# Side-chain substitutions in a minibinder against a Paenibacillus DUF7716 protein

The starting design is a 72-residue, arginine-rich minibinder that lays two helices against an acidic surface of its target, a DUF7716 domain-containing protein from Paenibacillus. Nothing here comes from a binding measurement: all structures and outcomes are predictions.

Target sequence: MNPHQQHIVDLHEKGELQHAQFDHFVELLPVMNKIENQWLYLNVKKWEQNPLATPIYYFNEDWLNELEYQGGTITNAREDIFPDWVDDHAIQTWLELATFEDIIDILSNTGQTPTPEMMVIAINYYYEYDAFLEYDDVVARMDNH

Starting binder: DLRRVFQHFLRRLRRFLKFSPERLRHFVRRAAEFGMPPEERRFELSEFFADFFRRLAKILRRFRVRLREALQ

Modelled complex:
């Protein structure tokens, strides 16, 4: 766990975690079971092009709703809200953290460690079909190409 | 003002209602994937609804507080 990730966990433990940003989904992995479940936001088009180059945003729901009341948020066409200081206005709700964690946990349930590529396959499958893949399911999908 | 208080309440309520089916779908898929037995499924379903009503109560409480402030 790097200093940025440790700082996020420390803020959560003090009840002070309002928002966080991750450079990509791999940075989220050591933190995901140590912080409160919230919606994760990202730019879906960027994710489709390059998951490892797509920032992920995390906002405490209560903090975000109070920010909205004070006029500090942008509302998108999906009626998602996010802080007006986010540079990428095309971000949207993607997955709840708890859902993301379950996807990875089920993919890892045999004790075999999935690669980032395998994780992306499982995440994209869940996002499209609302269904989980196990390790061997993903291996089979990769072997067909 | 009162208009702003009602508009914010309705937007927050709409988002809550938008997210609730997604949370239910996730619960259903997770229960199926883990082969959850009936007793565990019933307990987890009760926890899901407790969470749902807790979130709804929070929305209503914030609305009531803001409404009271706007009427002063």
């Amino acid at each position: 766990m790097n200093p940025h990730q440790q700082h996020i966990v420390d803020l959560h433990e003090k009840g002070e975690l309002q928002h966080a940003q991750f450079d990509h989904f791999v940075e989220l992995l050591p933190v995901m079971n140590k912080i409160e479940n919230q919606w994760l936001y990202l730019n879906v088009k960027k994710w489709e092009q390059n998951p490892l180059a797509t920032p992920i945003y995390y906002f405490n729901e209560d903090w975000l709703n109070e920010l909205e009341y004070q006029g500090g948020t942008i509302t998108n066409a999906r009626e998602d809200i996010f802080p007006d200081w986010v540079d990428d206005h095309a971000i949207q709700t993607w997955l709840e953290l708890a859902t993301f964690e379950d996807i990875i946990d089920i993919l890892s349930n045999t004790g075999q460690t999935p690669t980032p590529e395998m994780m992306v396959i499982a995440i994209n499958y869940y996002y499209e079909y609302d269904a989980f893949l196990e390790y061997d399911d993903v291996v089979a999908r990769m072997d067909n190409h | 003002d009162l208009r702003r208080v009602f508009q914010h309440f309705l937007r927050r309520l709409r988002r809550f209602l938008k997210f609730s089916p997604e949370r239910l779908r996730h619960f259903v898929r997770r229960a199926a994937e883990f082969g959850m037995p009936p007793e565990e499924r019933r307990f987890e379903l009760s926890e899901f609804f407790a969470d749902f009503f807790r979130r709804l109560a929070k929305i209503l409480r914030r609305f009531r507080v803001r409404l009271r402030e706007a009427l002063q």

Helix 1 supplies most of the interface. Its His8, Arg11 and Arg15 gather around target Glu68, its Phe19 rests against target Trp39, and its His26 and Arg30 meet target Asp102. Helix 2 adds salt bridges to target Glu61, Asp62 and Glu66.

All substitutions are in the binder, and each trial is compared with the best design so far, initially the starting design.

## Trial 1: Arg11 to His, Arg23 to Tyr

Changing Arg11 to His and Arg23 to Tyr is predicted to be severely damaging. The arginines form salt bridges with target Glu68 and Glu96, respectively, while the variant cannot be placed reliably on the target. Lost charge pairing is a plausible cause, and neither substitution is kept.

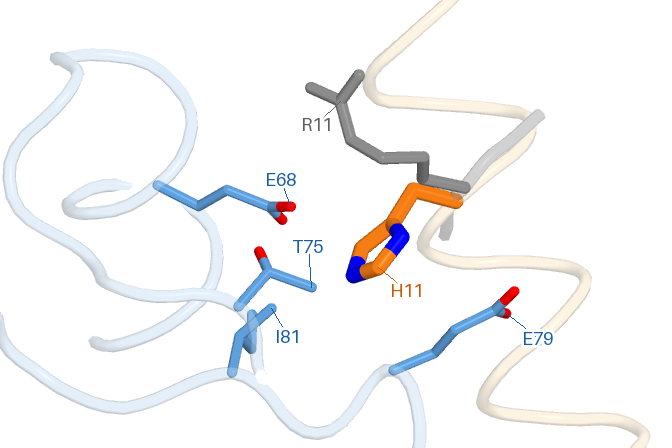
Arg11 to His near target Glu68 and Glu79, with the old side chain gray, the new one orange and target residues blue. Each close-up shows one of several predicted models, with close polar atoms joined by dashes; the discussion ignores those that don't recur across predictions.

## Trial 2: Arg4 to Ile, His8 to Tyr

Arg4 to Ile with His8 to Tyr is predicted to diminish binding. Arg4 lies against target Tyr69, which Ile4 only grazes. Tyr8 still touches that ring but lacks the histidine's hydrogen bonds to target Glu68 and the Asn65 backbone. Either loss could matter, and the pair is dropped.

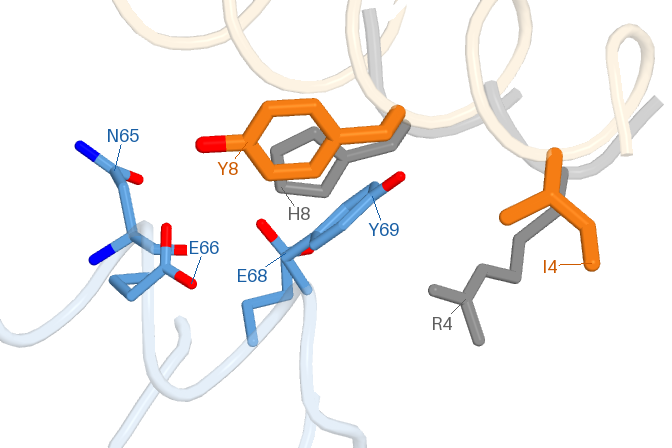
Arg4 to Ile and His8 to Tyr beside target Asn65, Glu68 and Tyr69.

## Trial 3: His8 to Met, Arg14 to Lys

Together, His8 to Met and Arg14 to Lys are predicted to destabilize the complex. Lys14 preserves the salt bridge to target Glu79. Met8 stays against target Glu68 and Tyr69 without the histidine's hydrogen bonds, which may explain the result, although binder Arg62 also loses its bridge to target Glu66. The starting design stays.

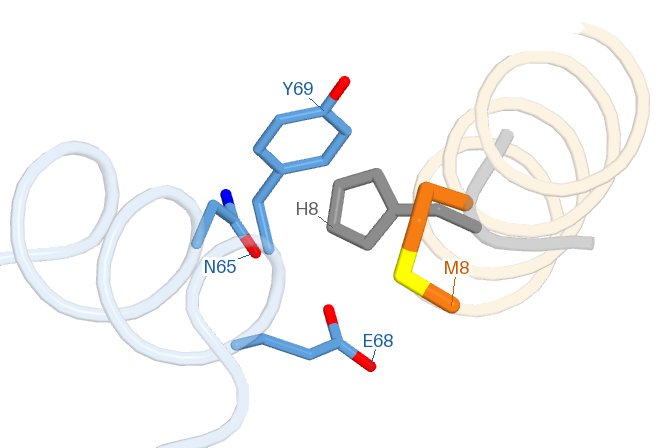
His8 to Met with target Asn65, Glu68 and Tyr69.

## Trial 4: Arg15 to Pro, Phe19 to Asp

Arg15 to Pro plus Phe19 to Asp is predicted to diminish binding sharply, and is discarded. Arg15 engages target Asn65, Glu68 and Ile81, while Phe19 lies against target Trp39 and Thr93. The variant's placement is uncertain, but proline probably distorts helix 1, and aspartate puts a charge where an aromatic ring fits.

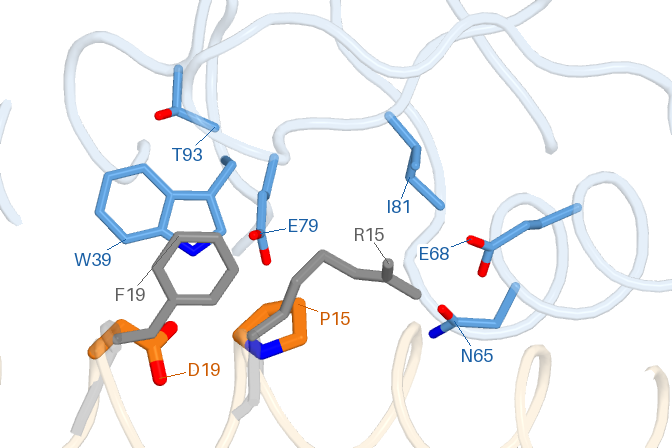
Arg15 to Pro and Phe19 to Asp, overlaid on the earlier design's pose, with target Trp39, Glu68 and Ile81.

## Trial 5: His26 to Ser, Arg66 to Asn

Substituting His26 to Ser and Arg66 to Asn is predicted to be damaging. His26 nestles against target Thr99 and Phe132 and hydrogen-bonds to target Asp102 and Tyr126. Arg66, on helix 2, pairs with target Glu66. The shorter replacements may not reach these partners, though no dependable bound model emerges. Both are dropped.

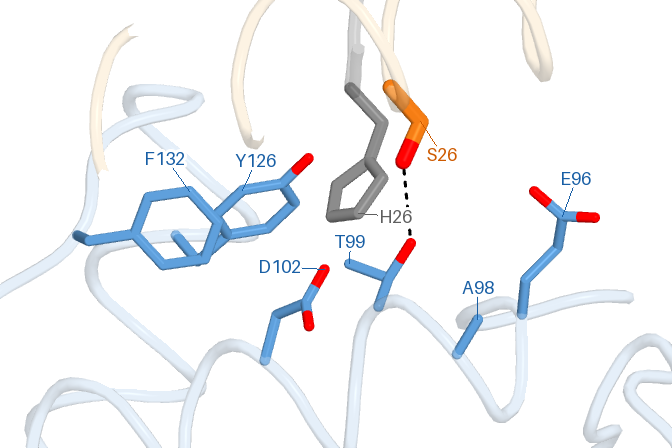
His26 to Ser among target Thr99, Asp102, Tyr126 and Phe132.

## Trial 6: Arg11 to Lys, Arg15 to Ile

Arg11 to Lys with Arg15 to Ile is predicted to destabilize the complex greatly, and is set aside. Both arginines form salt bridges with target Glu68. The new contacts are unresolved, but a lone lysine, with less reach and fewer hydrogen-bond donors, may be a poor stand-in for them.

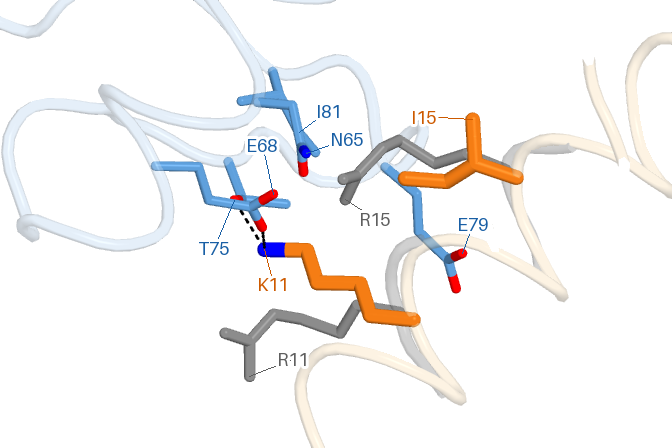
Arg11 to Lys and Arg15 to Ile near target Asn65, Glu68 and Ile81.

## Trial 7: Arg11 to Leu, Arg29 to Gly

The combination of Arg11 to Leu and Arg29 to Gly is predicted to be highly damaging. Leucine cannot pair with target Glu68, and glycine has no side chain to reach the backbone of target Asp130 as Arg29 does. Glycine may also loosen the helix. The variant has no trustworthy placement and is not kept.

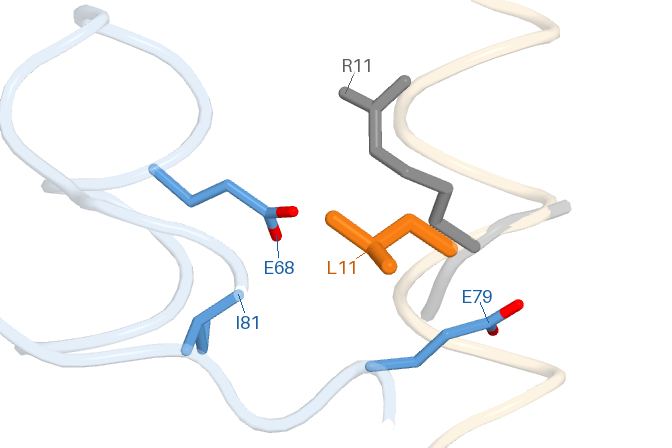
Arg11 to Leu, overlaid on the earlier design's pose, with target Glu68, Glu79 and Ile81.

## Trial 8: Arg15 to Thr, Arg25 to Asn

Arg15 to Thr and Arg25 to Asn are predicted to diminish binding steeply, and are dropped. The arginines pair with target Glu68 and Asp130, respectively. Short, neutral side chains cannot supply those salt bridges, which may be why no clear binding mode appears.

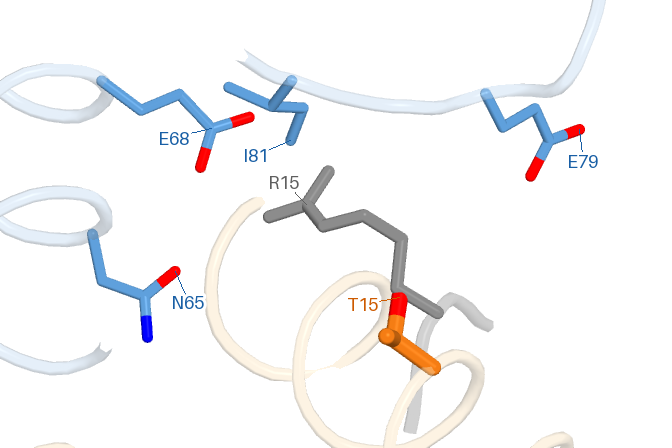
Arg15 to Thr beside target Asn65, Glu68 and Ile81.

## Trial 9: Arg23 to Ala, Arg25 to Leu

Changing Arg23 to Ala and Arg25 to Leu is predicted to destabilize the complex severely. Arg23 lies along target Glu96 and pairs with it, while Arg25 pairs with target Asp130. Nonpolar replacements probably leave both acids without partners, though the variant's position is uncertain. Neither is kept.

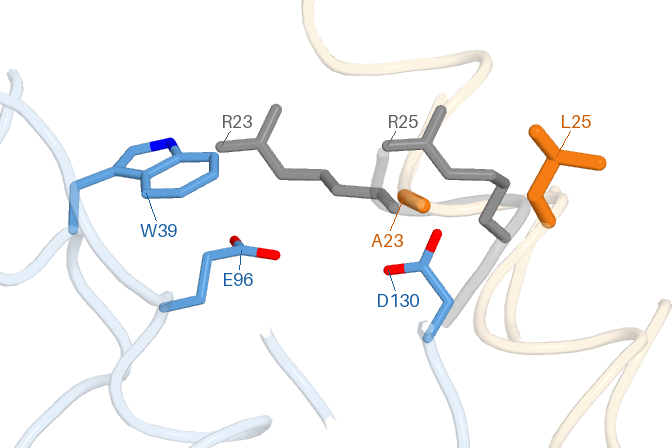
Arg23 to Ala and Arg25 to Leu with target Trp39, Glu96 and Asp130.

## Trial 10: Arg4 to Asn, Arg29 to Pro

Arg4 to Asn alongside Arg29 to Pro is predicted to be very damaging, and is discarded. Arg4 touches target Tyr69, and Arg29 hydrogen-bonds to the target's loop backbone at Asp130. Proline cannot donate that bond and may bend helix 1, but there is no reliable complex to inspect.

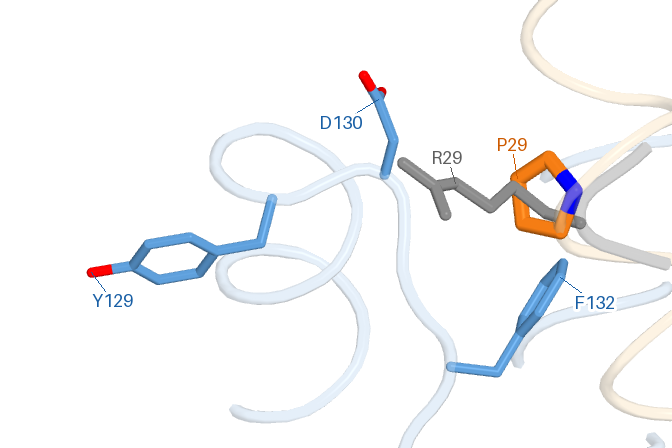
Arg29 to Pro near target Tyr129, Asp130 and Phe132.

## Trial 11: Arg14 to Tyr, Arg15 to Tyr

The neighboring substitutions Arg14 to Tyr and Arg15 to Tyr are predicted to diminish binding greatly. The arginines reach target Glu79 and Glu68, respectively, and bulky neutral rings probably suit these acids poorly. The variant finds no convincing orientation and is dropped.

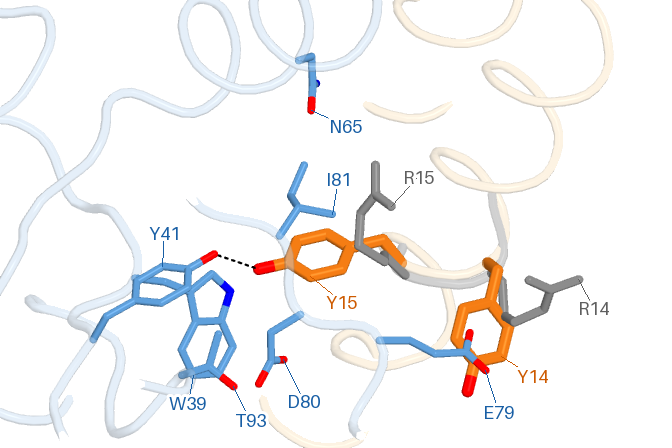
Arg14 to Tyr and Arg15 to Tyr with target Trp39, Asn65, Glu79 and Ile81.

## Trial 12: Arg11 to His, Arg30 to His

Arg11 to His with Arg30 to His is predicted to destabilize the complex heavily, so neither carries forward. The original salt bridges run to target Glu68 and Asp102. Histidine is shorter and mostly uncharged at neutral pH, so it probably sustains neither, although its contacts cannot be assigned.

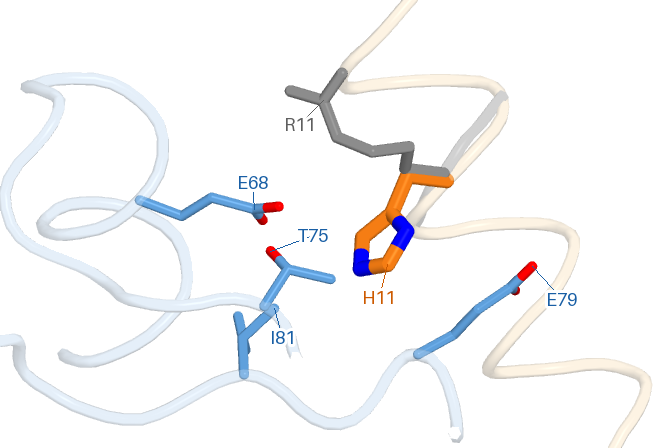
Arg11 to His beside target Glu68, Thr75, Glu79 and Ile81.

## Trial 13: Arg15 to Lys, Lys18 to Glu

Pairing Arg15 to Lys with Lys18 to Glu is predicted to be severely damaging. Lys18 forms a salt bridge with target Asp80, which glutamate would probably repel. Lys15 retains the charge but may not span target Asn65 and Glu68 as arginine does. The bound arrangement is unclear, and the pair is set aside.

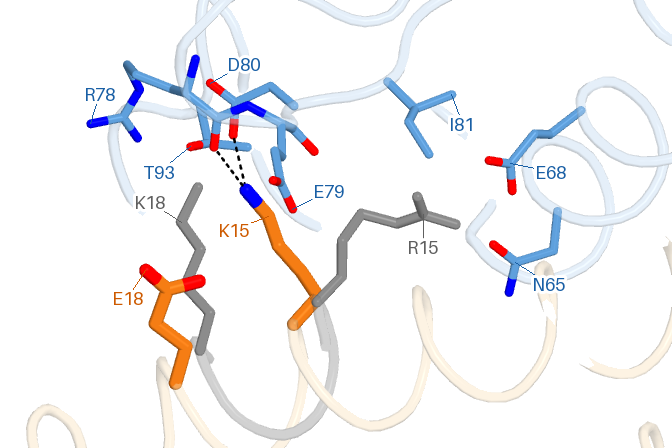
Arg15 to Lys and Lys18 to Glu near target Asn65, Glu68, Arg78 and Asp80.

## Trial 14: Arg30 to Asn, Lys58 to Tyr

Arg30 to Asn and Lys58 to Tyr are predicted to diminish binding drastically, and are not kept. Each helix gives up a charge, one facing target Asp102 and the other target Asp62. Losing those salt bridges may explain why the variant lacks a well-defined position.

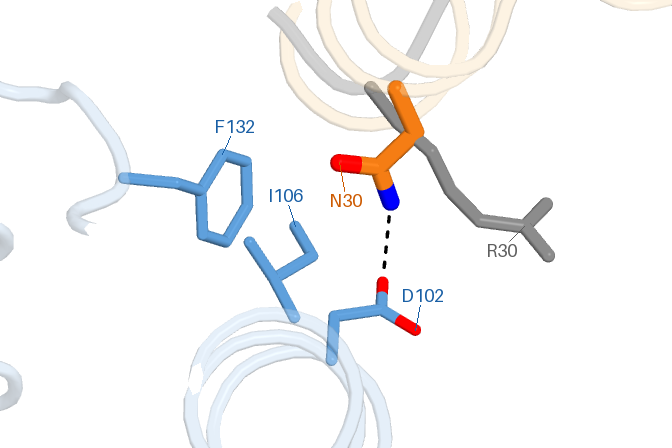
Arg30 to Asn with target Asp102, Ile106 and Phe132.

## Trial 15: Arg29 to Asn, Arg30 to Gln

Substituting Arg29 to Asn and Arg30 to Gln is predicted to destabilize the complex greatly. The arginines hold the target's Asp130 backbone and Asp102 side chain. Amides can still donate hydrogen bonds, so reach or charge may be what is missing, though the new geometry is uncertain. Both are dropped.

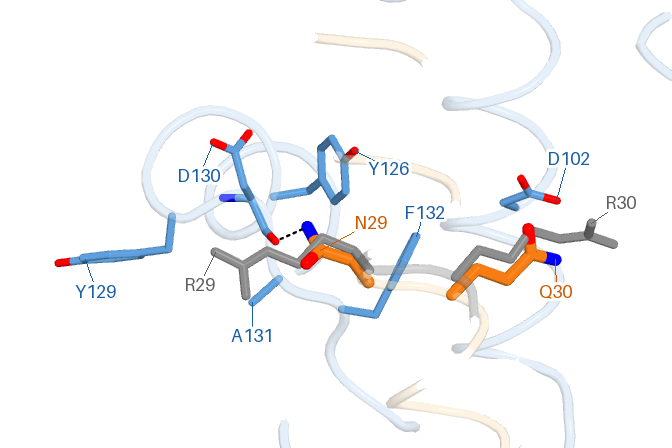
Arg29 to Asn and Arg30 to Gln beside target Asp102, Asp130 and Phe132.

## Trial 16: Arg15 to Leu, Arg30 to Lys

Arg15 to Leu plus Arg30 to Lys is predicted to be highly damaging, and is discarded. Lysine could in principle still pair with target Asp102, whereas leucine cannot reproduce the polar contacts with target Asn65 and Glu68. That casts suspicion on position 15, without a dependable model to confirm it.

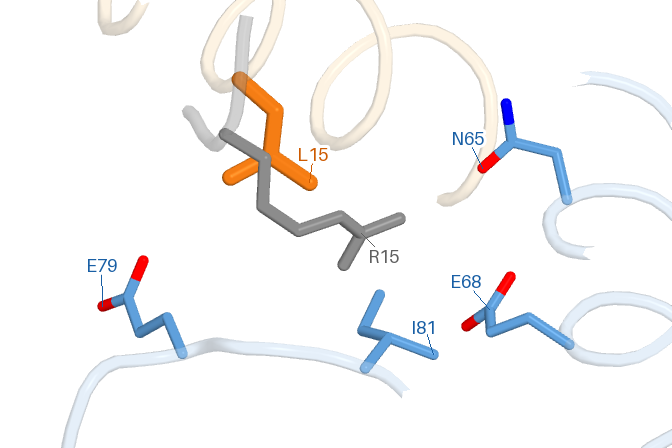
Arg15 to Leu near target Asn65, Glu68 and Ile81.

## Trial 17: Arg15 to Tyr, Phe34 to Trp

Together, Arg15 to Tyr and Phe34 to Trp are predicted to diminish binding sharply. Tyrosine forfeits the salt bridge to target Glu68, and tryptophan may crowd the spot where Phe34 meets target Ile106. The variant cannot be positioned reliably, and the starting design remains the best design so far.

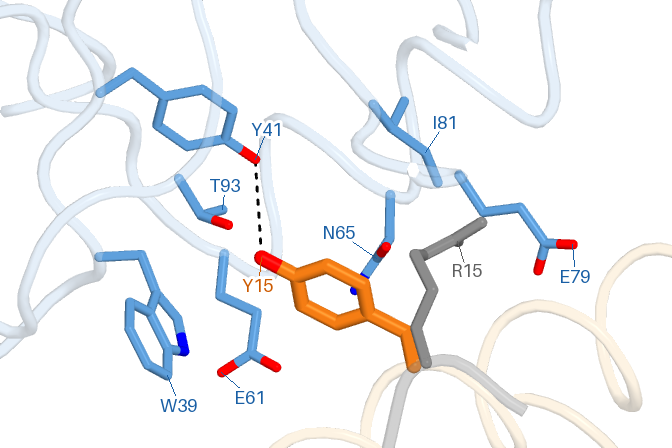
Arg15 to Tyr among target Trp39, Tyr41, Asn65 and Ile81.

## Trial 18: Lys18 to Arg, Arg66 to His

Lys18 to Arg with Arg66 to His is predicted to boost binding greatly, giving a new best design so far. Like the lysine, Arg18 pairs with target Asp80 and hydrogen-bonds to the backbone of target Arg78, close to that residue's positive charge. His66 trades a salt bridge with target Glu66 for a hydrogen bond and stays against target Tyr69.

Elsewhere, binder Val5 now touches target Tyr69, and binder His8 rests against target Asn65 instead of bonding to its backbone. Arginine's broader charged group may suit the site, or the fit around target Tyr69 may be snugger. These modest changes do not clearly explain so large a gain, and neither substitution can be credited alone.

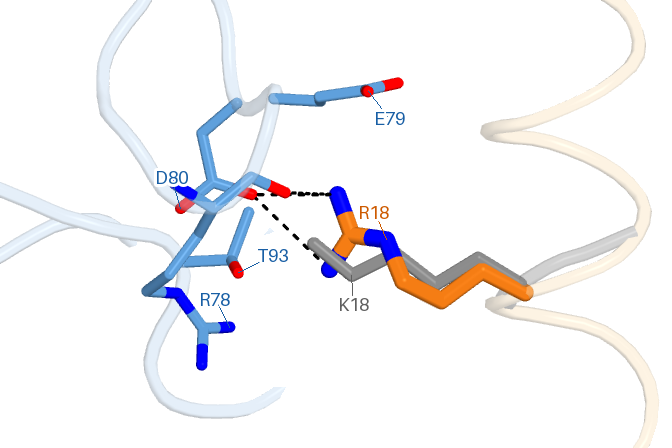
Lys18 to Arg with target Arg78, Glu79 and Asp80.

## Trial 19: Arg4 to His, Glu33 to Ala

Added to the design carrying Arg18 and His66, Arg4 to His and Glu33 to Ala are predicted to stabilize the complex, and both are kept. In that parent, Arg4 hydrogen-bonds to the backbone of target Tyr69. His4 preserves the bond and also lies against the residue. Ala33 still touches target Ile106 and Phe132 but removes a negative charge near target Glu134. Closer packing, reduced repulsion or both could be responsible.

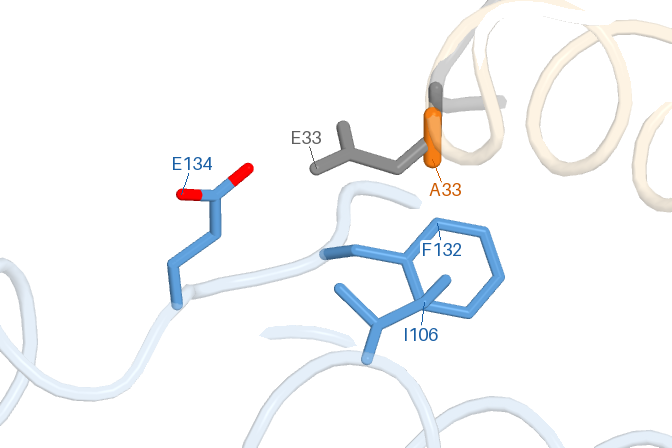
Glu33 to Ala beside target Ile106, Phe132 and Glu134.

## The resulting design

The best design overall comes from trial 19 and carries Arg4 to His, Lys18 to Arg, Glu33 to Ala and Arg66 to His. Together they are predicted to be highly advantageous relative to the start, and the interface is modelled with confidence.

Final binder: DLRHVFQHFLRRLRRFLRFSPERLRHFVRRAAAFGMPPEERRFELSEFFADFFRRLAKILRRFRVHLREALQ

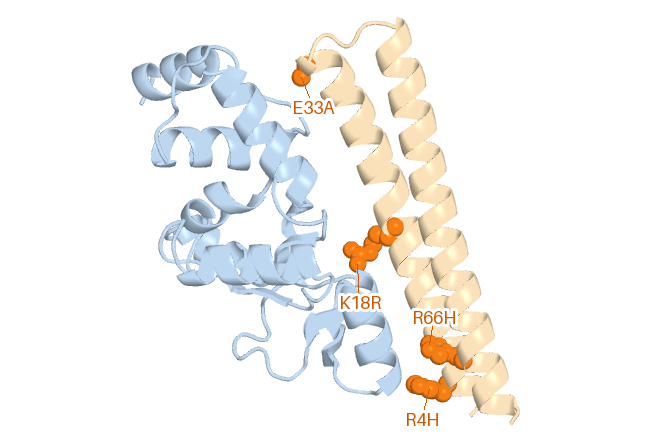
The final complex, with the target pale blue, the binder pale orange and side chains that differ from the start as orange spheres.

## What this target wants from a binder

The predictions favor long, positive side chains along helix 1. Binder Arg11 and Arg15 serve target Glu68, while binder Arg14, Arg18, Arg23, Arg25 and Arg30 pair with target Glu79, Asp80, Glu96, Asp130 and Asp102, respectively. Binder Arg29 holds the target's Asp130 backbone, and Arg55, Lys58 and Arg62 extend the charge pairing along helix 2. Every variant altering position 11, 15 or 30 fares far worse, even with lysine, although each also carries a second substitution.

Between these charges, the models favor histidines that both pack and hydrogen-bond: binder positions 4, 8 and 66 around target Tyr69, and position 26 by target Asp102 and Tyr126. Nonpolar groups suit the hydrophobic spots, with binder Phe19 on target Trp39 and binder Ala33 and Phe34 on target Ile106.

As far as paired substitutions can show, the predictions argue against shortening or neutralizing the central arginines, removing the hydrogen bonds at binder positions 8 and 26, putting proline or glycine within helix 1, and placing acids at binder positions 18, 19 or 33.